The target was Protein Syd from Alteromonadaceae.

Target sequence: MSIVSALQSFVSEYVDYYQNNQQPLVIQYDKNWPSPCYQQNGEQDEWVNWRPILQTAPASFEHFEQALDLKMDEQLKQYYTCFWSDNLNANTERGNLQLLMPWNEEDFERLQKNLVAHVLMKRRLGQEETLFFAITDEDDFIVSVHNQSGKVMLEQVGLEPKETLAESLEEFIQQLSPRI

Starting minibinder sequence: RENRYSKFLELKAKHFPKEELIELIIEILDIFGVDEEKQEEVEKKFKGLDDYPKDIEELFKEMDKLIDEQ

Modelled complex:
């Protein structure tokens, strides 16, 4: 199974999970922050339906890779260029998390800027490079990919990650359950 | 719209001396094509501030603004 197939399966489960639990999948409409994910237009701050939407003209990490002189993990690159979406709530045996995904093209640029900052901070601390893709219930813990190995790590602010959560991003995504 | 990526980075920034954090922000601005004059303005502005925890939040906001203006 590819990372793209794993993501498509999780997103399908996610949407079905909300429907099967009779929970609306809604977000507050922001006229100044457009996205293909909105299912209808609304007034500012009105709750509207949304869903994850496949990127049809995928964004590129080429500038990111050139700027950092870094070859990004291929599964993570595919991960971030697969869907437009808001955060997706999930859980594992280890705990709760929210998958990060870009909401729109401008948000994709914000993501890249923050990944650059993260990598530069890691380098200045003498740490091996990681690239985040999920946040947790604890402000000082994230989930990241160790770039050289492709392993998914639990990462605490300022420290080298030590706990491996999965051997690859594809494997990690396959372990996730949707959460409301 | 709130920047949902910055909270973790702002916490990490507390591990850096102010001068080193400013240098890092300048490097990011350079990567994203912000001209040298604006980079120097950021450096001067933030070297003079004396409320470091609040300065971190303001520094990230200024970085976002300048990059968005490109």
């Amino acid at each position: 199974m590819s990372i793209v197939s794993a993501l498509q399966s999780f997103v399908s489960e996610y949407v079905d999970y909300y429907q099967n639990n009779q929970q609306p999948l809604v977000i507050q409409y922001d006229k100044n922050w457009p996205s293909p994910c909105y299912q209808q237009n609304g007034e500012q701050d009105e709750w509207v339906n949304w869903r994850p939407i496949l990127q049809t003209a995928p964004a590129s990490f080429e500038h990111f890779e050139q700027a950092l002189d870094l070859k990004m993990d291929e599964q993570l690159k595919q991960y971030y260029t697969c869907f437009w979406s808001d955060n997706l709530n999930a859980n594992t045996e280890r705990g709760n998390l929210q998958l990060l995904m870009p909401w729109n093209e401008e948000d994709f640029e914000r993501l890249q800027k923050n990944l650059v900052a993260h990598v530069l901070m890691k380098r200045r601390l003498g740490q091996e490079e990681t690239l985040f893709f999920a946040i947790t219930d604890e402000d000082d813990f994230i989930v990241s990919v160790h770039n050289q190995s492709g392993k998914v790590m639990l990462e605490q602010v300022g420290l080298e990650p030590k706990e491996t959560l999965a051997e690859s991003l594809e494997e990690f995504i396959q372990q996730l359950s949707p959460r409301i | 719209r709130e920047n949902r990526y910055s909270k973790f980075l702002e916490l990490k920034a507390k591990h850096f001396p102010k001068e080193e954090l400013i240098e890092l922000i300048i490097e990011i601005l350079d990567i994203f094509g912000v001209d040298e004059e604006k980079q120097e303005e950021v450096e001067k502005k933030f070297k003079g501030l004396d409320d470091y925890p609040k300065d971190i939040e303001e520094l990230f906001k200024e970085m976002d603004k300048l990059i968005d203006e490109q």

All structures and binding outcomes here were predicted in silico from a model's assessment of the interface, and none was measured.

The first mutant, R4K/F8I/D35P, left predicted affinity about where it was, so the starting design remained the running best. In the binder's opening loop, Lys4 kept the arginine's links to target Asn87, Met101 and Asp107 but dropped the salt bridge to Asp86. On helix 1, Phe8 had rested against target Ile142 and Val157, while Ile8 met Phe132, Ile135 and Ile142, apparently a fair hydrophobic exchange. Binder loop position 35 had no lasting contact in either form.

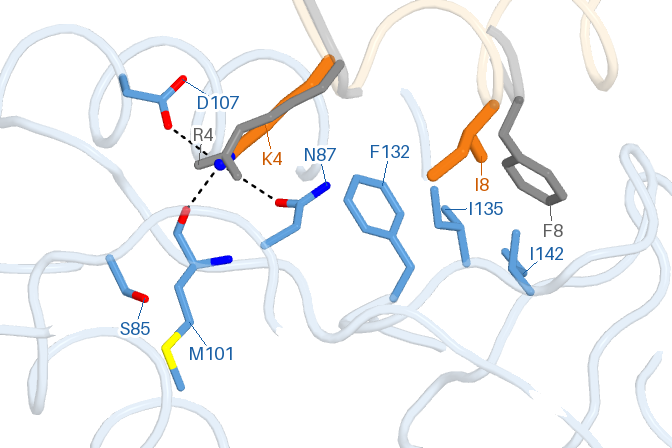
R4K and F8I, with old side chains in gray, new ones in orange and target residues, including Asn87, Asp107 and Ile142, in blue. Here and below, any dashes link polar atoms that lie close in one sampled model; the discussion ignores those that don't recur across predictions.

With N3I/R4K/D64G, the modelled interaction became far weaker. Binder position 3 stayed marginal, but this time Lys4 only grazed the target, and its neighbour Tyr5 lost its hydrogen bond to target Asp107. On helix 4, glycine removed the salt bridge from Asp64 to target Lys113 and may also have loosened the helix. Since R4K had just been tolerated, suspicion fell on the other swaps or the combination.

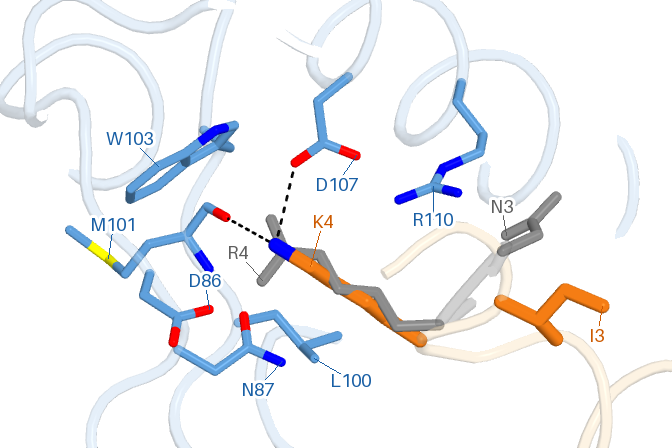
R4K and N3I, shown with target Asp86, Asn87, Met101, Asp107 and Arg110.

F8W/L24F/D64E was predicted to impair binding severely. Trp8 lay against target Ile135 and Ile142, and Phe24 on helix 2 added target Ala117 to the leucine's partners, yet binder Leu9 came away from target Asn114 and His118. The larger rings may have kept helix 1 from seating. Glu64 also failed to hold target Lys113 despite keeping the charge, which hinted that side-chain length mattered there.

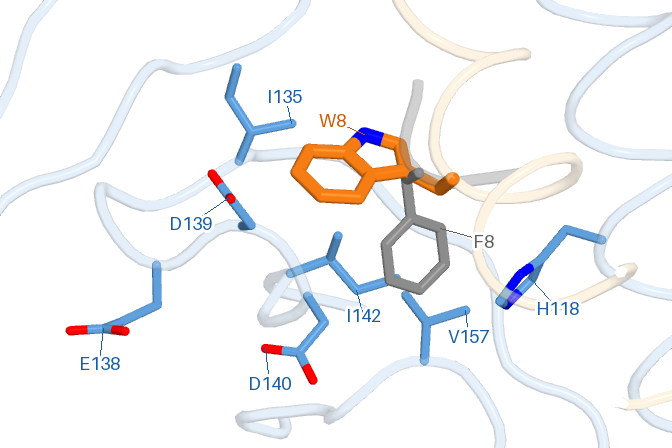
F8W among target His118, Ile135, Ile142 and Val157.

Predicted affinity rose with R4K/K12M/F16L, which became the running best. Lys12 on helix 1 had hydrogen-bonded to target His118; methionine instead nestled against His118, Met121 and Lys122, and an uncharged, flexible chain plausibly suited that partly greasy, partly basic patch. In the following loop, Leu16 kept target Met121 and Leu125 but let go of Arg124, while binder Leu9 and His15 gained Met121 and Leu125, respectively. Lys4 retained target Met101 and Asp107, though Tyr5 lost the latter. No single swap could be credited, and all three were carried forward.

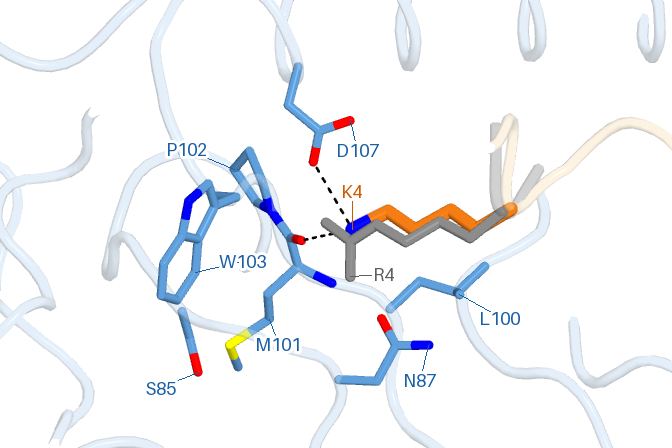
R4K beside target Asn87, Met101, Trp103 and Asp107.

By the model, R1T/K7D/L9F was much less likely to bind than the new running best. Thr1 gave up the arginine's hold on target Trp33 and its backbone hydrogen bond to Arg110. On helix 1, Asp7 put an acid where lysine had paired with target Asp139, and that contact vanished. Phe9 reached only target Ala117, whereas leucine had fitted among Asn114, His118 and Met121. Charge repulsion and excess bulk were both reasonable suspects.

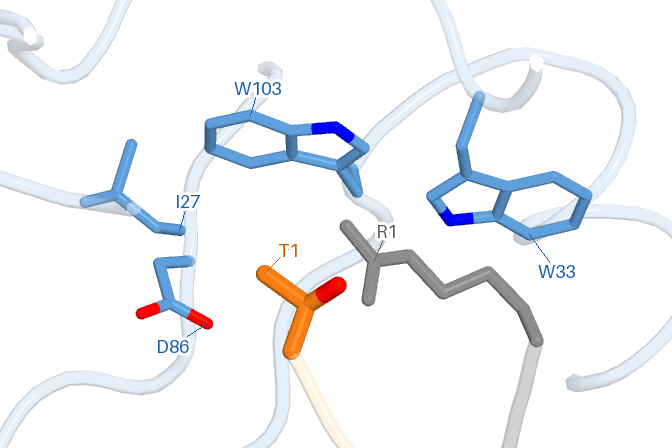
R1T with target Trp33, Asp86 and Trp103, the old binder laid onto the new pose.

The mutant R1D/K7H/E23D made little difference to predicted binding and was not kept. Asp1 left the target, His7 still leaned on target Asp139 without the salt bridge, and the shorter Asp23 on helix 2 scarcely reached target Arg124. Binder Lys4 picked up a hydrogen bond to target Asn87. Unless that compensated, the lost contacts seemed dispensable, making position 1 an unlikely sole cause of the previous drop.

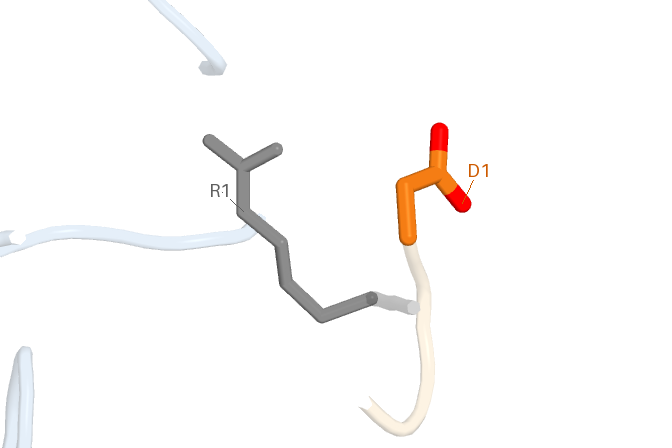
R1D, with the old binder superposed on the new pose and no target residue near enough to draw.

The modelled interaction held roughly steady with K4Y/Y5V/I28M, leaving the running best in place. Tyr4 traded the lysine's polar links to target Met101 and Asp107 for packing against Ile135. Val5 kept target Leu100, Asn114 and Phe132 but fell short of Arg110 and Leu111. On helix 2, Met28 spread beyond target Ala117 and Leu120 to Lys113 and Val116. The new packing may have offset the losses.

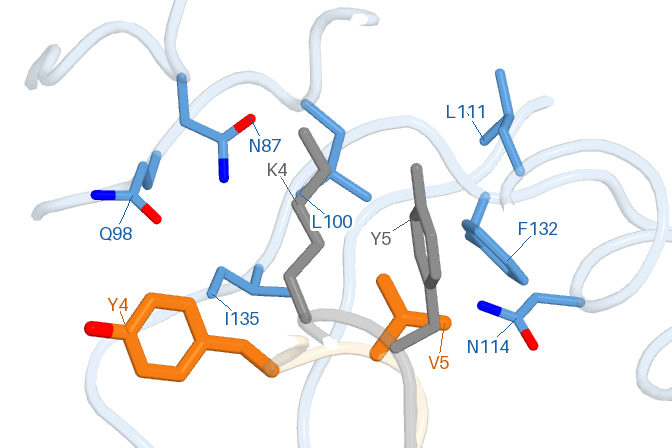
Y5V and K4Y against target Leu100, Asn114, Phe132 and Ile135.

For N3L/F8L/H15Y, predicted affinity fell sharply. Binder position 3, previously peripheral, now sat on target Phe132 and Ile135, part of the patch Phe8 had covered, while Leu8 touched Phe132 and Val157. Tyr15, on helix 1, lost the histidine's contact with target Leu125 and its hydrogen bond to the Val157 backbone. Binder Arg1 and Lys4 lost hydrogen bonds too, suggesting that Leu3 had drawn the opening loop into a poorer arrangement.

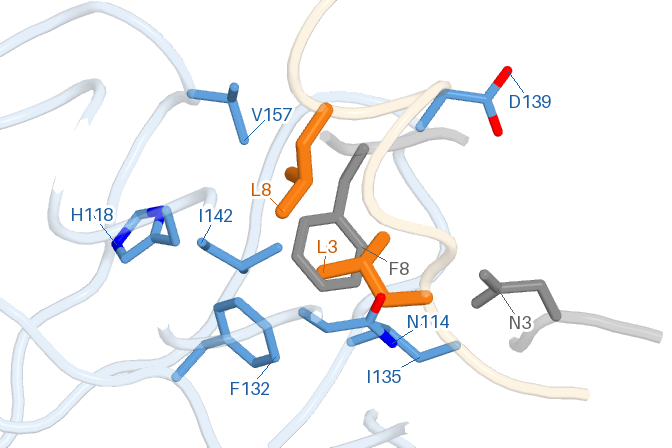
F8L and N3L with target Asn114, Phe132, Ile135 and Val157.

K4E/F8S/L11Y made the modelled interaction much weaker, and the binder shifted on the target. Ser8 left the hydrophobic patch for target His118 and Met121, and Glu4, unable to pair with target Asp107, ended up against Phe132 and Ile135. Tyr11 on helix 1 moved from target Asp139 and Asp140 toward Met121, Leu125 and Val157. A small polar residue at position 8 probably could not anchor the helix, although that swap was not isolated.

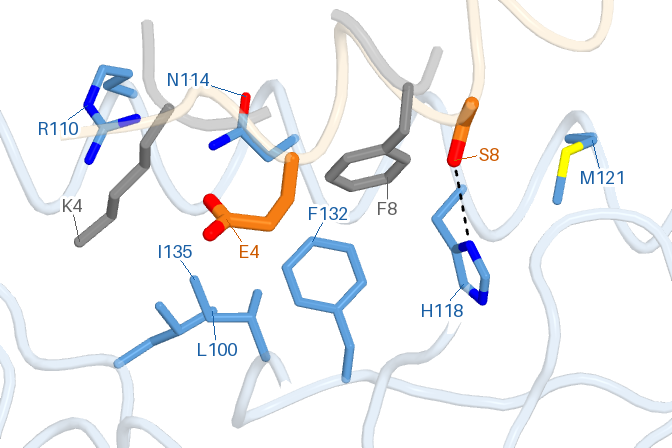
K4E and F8S near target His118, Met121, Phe132 and Ile135, with the old binder overlaid on the new pose.

L24V/I28V/L49M was predicted to improve binding, and all three swaps passed into the running best. On helix 2, Val24 kept the leucine's partners, target Leu120, Met121 and Arg124, while Val28 kept Ala117 and released Leu120. Loop position 49 stayed out of contact. Binder Met12 gained target Val157 and binder Phe32 gained target Gln112, though Glu27 on helix 2 lost its salt bridge to Arg124. Smaller side chains may have let the helices settle together, but the contacts offered no clear explanation.

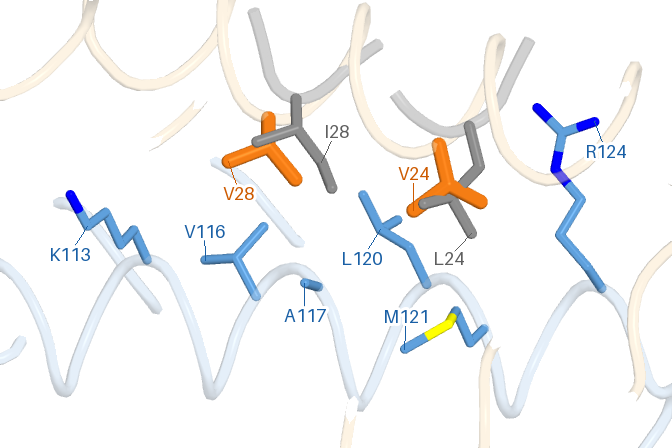
L24V and I28V facing target Ala117, Leu120, Met121 and Arg124.

Against this running best, R1H/L11I/D68K was about as likely to bind, by the model, and was set aside. His1 stayed on target Trp33 and replaced the arginine's salt bridge to target Asp30 with a hydrogen bond. Ile11 kept target Asp139 and Asp140 and added Val157. On helix 4, Lys68 relieved the aspartate's repulsion with target Glu106 but forfeited salt bridges to Arg110 and Lys113, effects that may have cancelled.

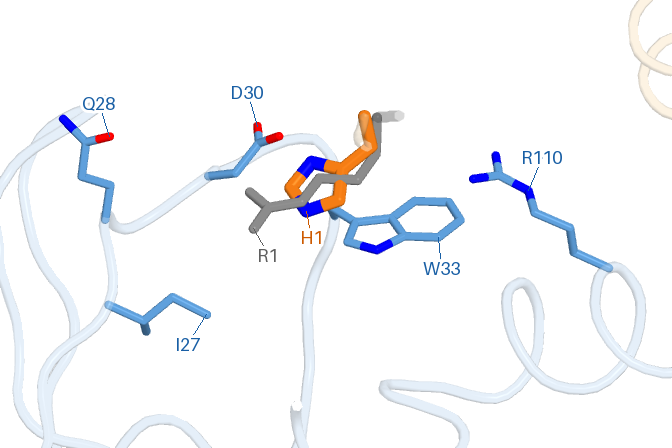
R1H next to target Asp30, Trp33 and Arg110.

Predicted affinity hardly moved with R1H/L11I/E23D, so the running best stood. His1 and Ile11 behaved much as before, this time with the backbone hydrogen bond to target Arg110 intact. Asp23 preserved the glutamate's salt bridge to target Arg124 without its packing, while binder Lys7 lost its bridge to target Asp139. That ion pair again looked expendable.

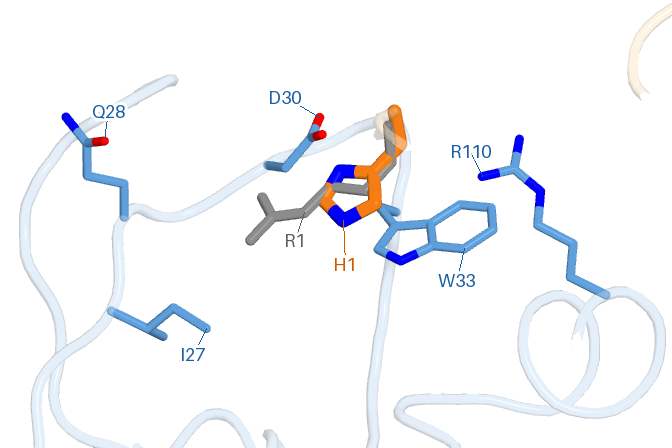
R1H with target Ile27, Gln28, Asp30, Trp33 and Arg110.

The mutant R1M/M12S/V28T was predicted to bind about as well as the running best and did not replace it. Met1 retained only target Trp33. Ser12 held target Met121 and Val157 but no longer reached His118 or Lys122, and Thr28 moved from target Ala117 to Val116. Binder Glu27 recovered its salt bridge to target Arg124, perhaps making up some of the difference. Methionine at position 12 was evidently not essential in this setting.

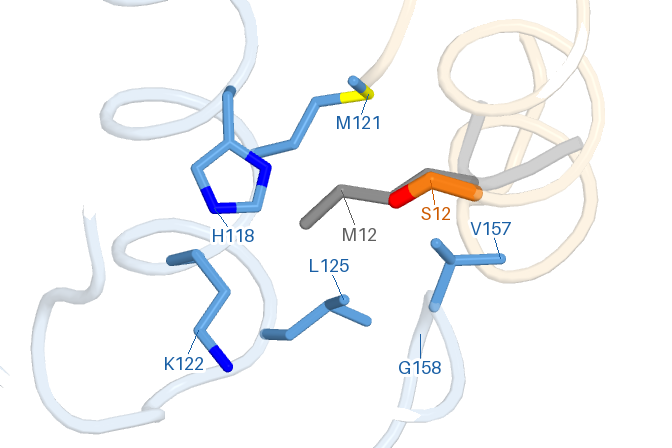
M12S amid target His118, Met121, Lys122 and Val157.

F8I/M12Q/E20Q left the modelled interaction essentially unchanged, and none of its swaps was kept. Ile8 covered the same target residues as phenylalanine, Phe132, Ile135 and Ile142, which likely explained its being tolerated again. Gln12 kept most of the methionine's packing and hydrogen-bonded to both the side chain and backbone of target His118. On helix 2, Gln20 surrendered a salt bridge to target Arg124, while binder Tyr5 regained its hydrogen bond to target Asp107.

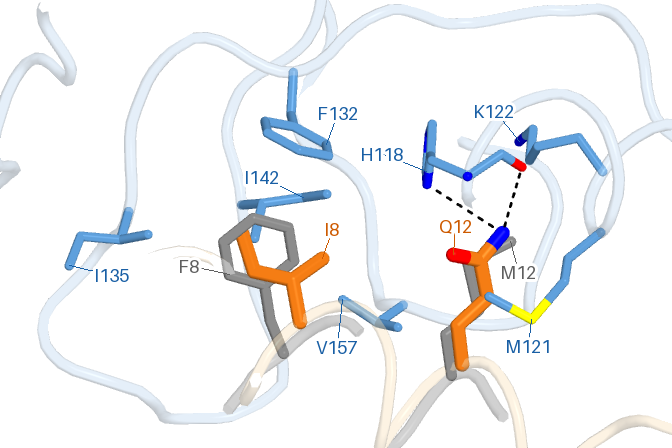
M12Q and F8I with target His118, Met121, Phe132, Ile135 and Ile142.

With E20I/F60Y/D68Q, predicted affinity fell. Ile20 touched target Arg124 without the charge pairing, and Gln68 lost the bridges to target Arg110 and Lys113, but similar losses had been tolerated before. The new feature was on helix 4, where Phe60 had merely brushed target Met121 and Tyr60 now hydrogen-bonded to Asn114. Binder Leu9 lost Asn114 and Tyr5 lost target Phe132, so the tyrosine may have displaced helix 1.

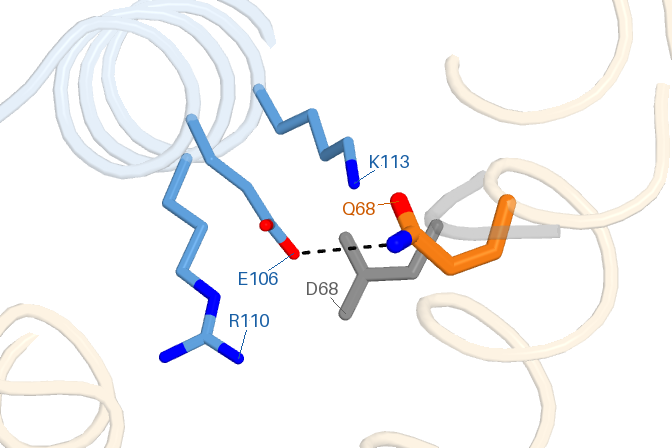
D68Q alongside target Glu106, Arg110 and Lys113.

The model judged E23F/F60K/D64Y less likely to bind. Phe23 lay on target Arg124 with no salt bridge, and Lys60 made no lasting contact. Tyr64 abandoned the aspartate's pairing with target Lys113 and hydrogen-bonded to Asn114. Once more binder Tyr5 lost target Phe132, and Leu9 lost target Asn114 and His118, supporting the idea that a tyrosine reaching in from helix 4 competed with helix 1.

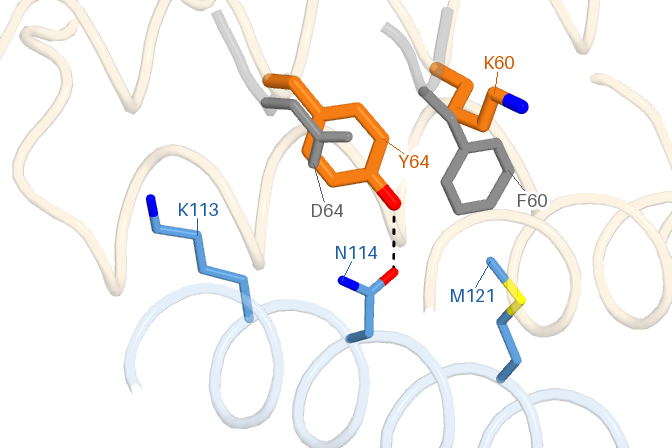
D64Y and F60K with target Lys113, Asn114 and Met121.

The best design overall combined R4K/K12M/F16L with L24V/I28V/L49M. It was predicted to bind better than the start, and its interface was modelled with confidence.

Final sequence: RENKYSKFLELMAKHLPKEELIEVIIEVLDIFGVDEEKQEEVEKKFKGMDDYPKDIEELFKEMDKLIDEQ

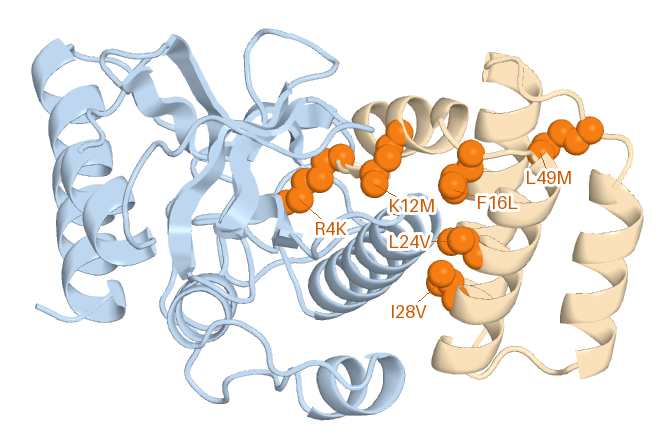
The whole final complex, with the target in pale blue, the binder in pale orange and side chains that differ from the start as orange spheres.

Taken together, the predictions favored a binder that laid moderately sized hydrophobic side chains from two helices against Syd, though swaps always came in groups and each assignment remained an inference. Helix 1 appeared to carry the core. Position 8 did best as phenylalanine or isoleucine on target Phe132, Ile135 and Ile142, with Leu9 against target Asn114, His118 and Met121, and tyrosine or valine at position 5 on target Leu100 and Phe132. Binder Met12, Leu16, Val24 and Val28 covered the target helix from Ala117 to Leu125, although positions 12 and 28 also accepted uncharged polar residues.

Among the charges, the predictions most consistently favored binder Asp64 opposite target Lys113, since every mutant that replaced it fared worse. Salt bridges from binder positions 1, 4, 7, 20, 23 and 68 could each be lost in some combination without net predicted cost. The changes to avoid were tryptophan, leucine or serine at position 8, a bulky ring at 9, a greasy residue at 3, an acid facing target Asp107 or Asp139, and tyrosines at 60 or 64, whose new hydrogen bonds to target Asn114 came with a loss of helix 1 packing.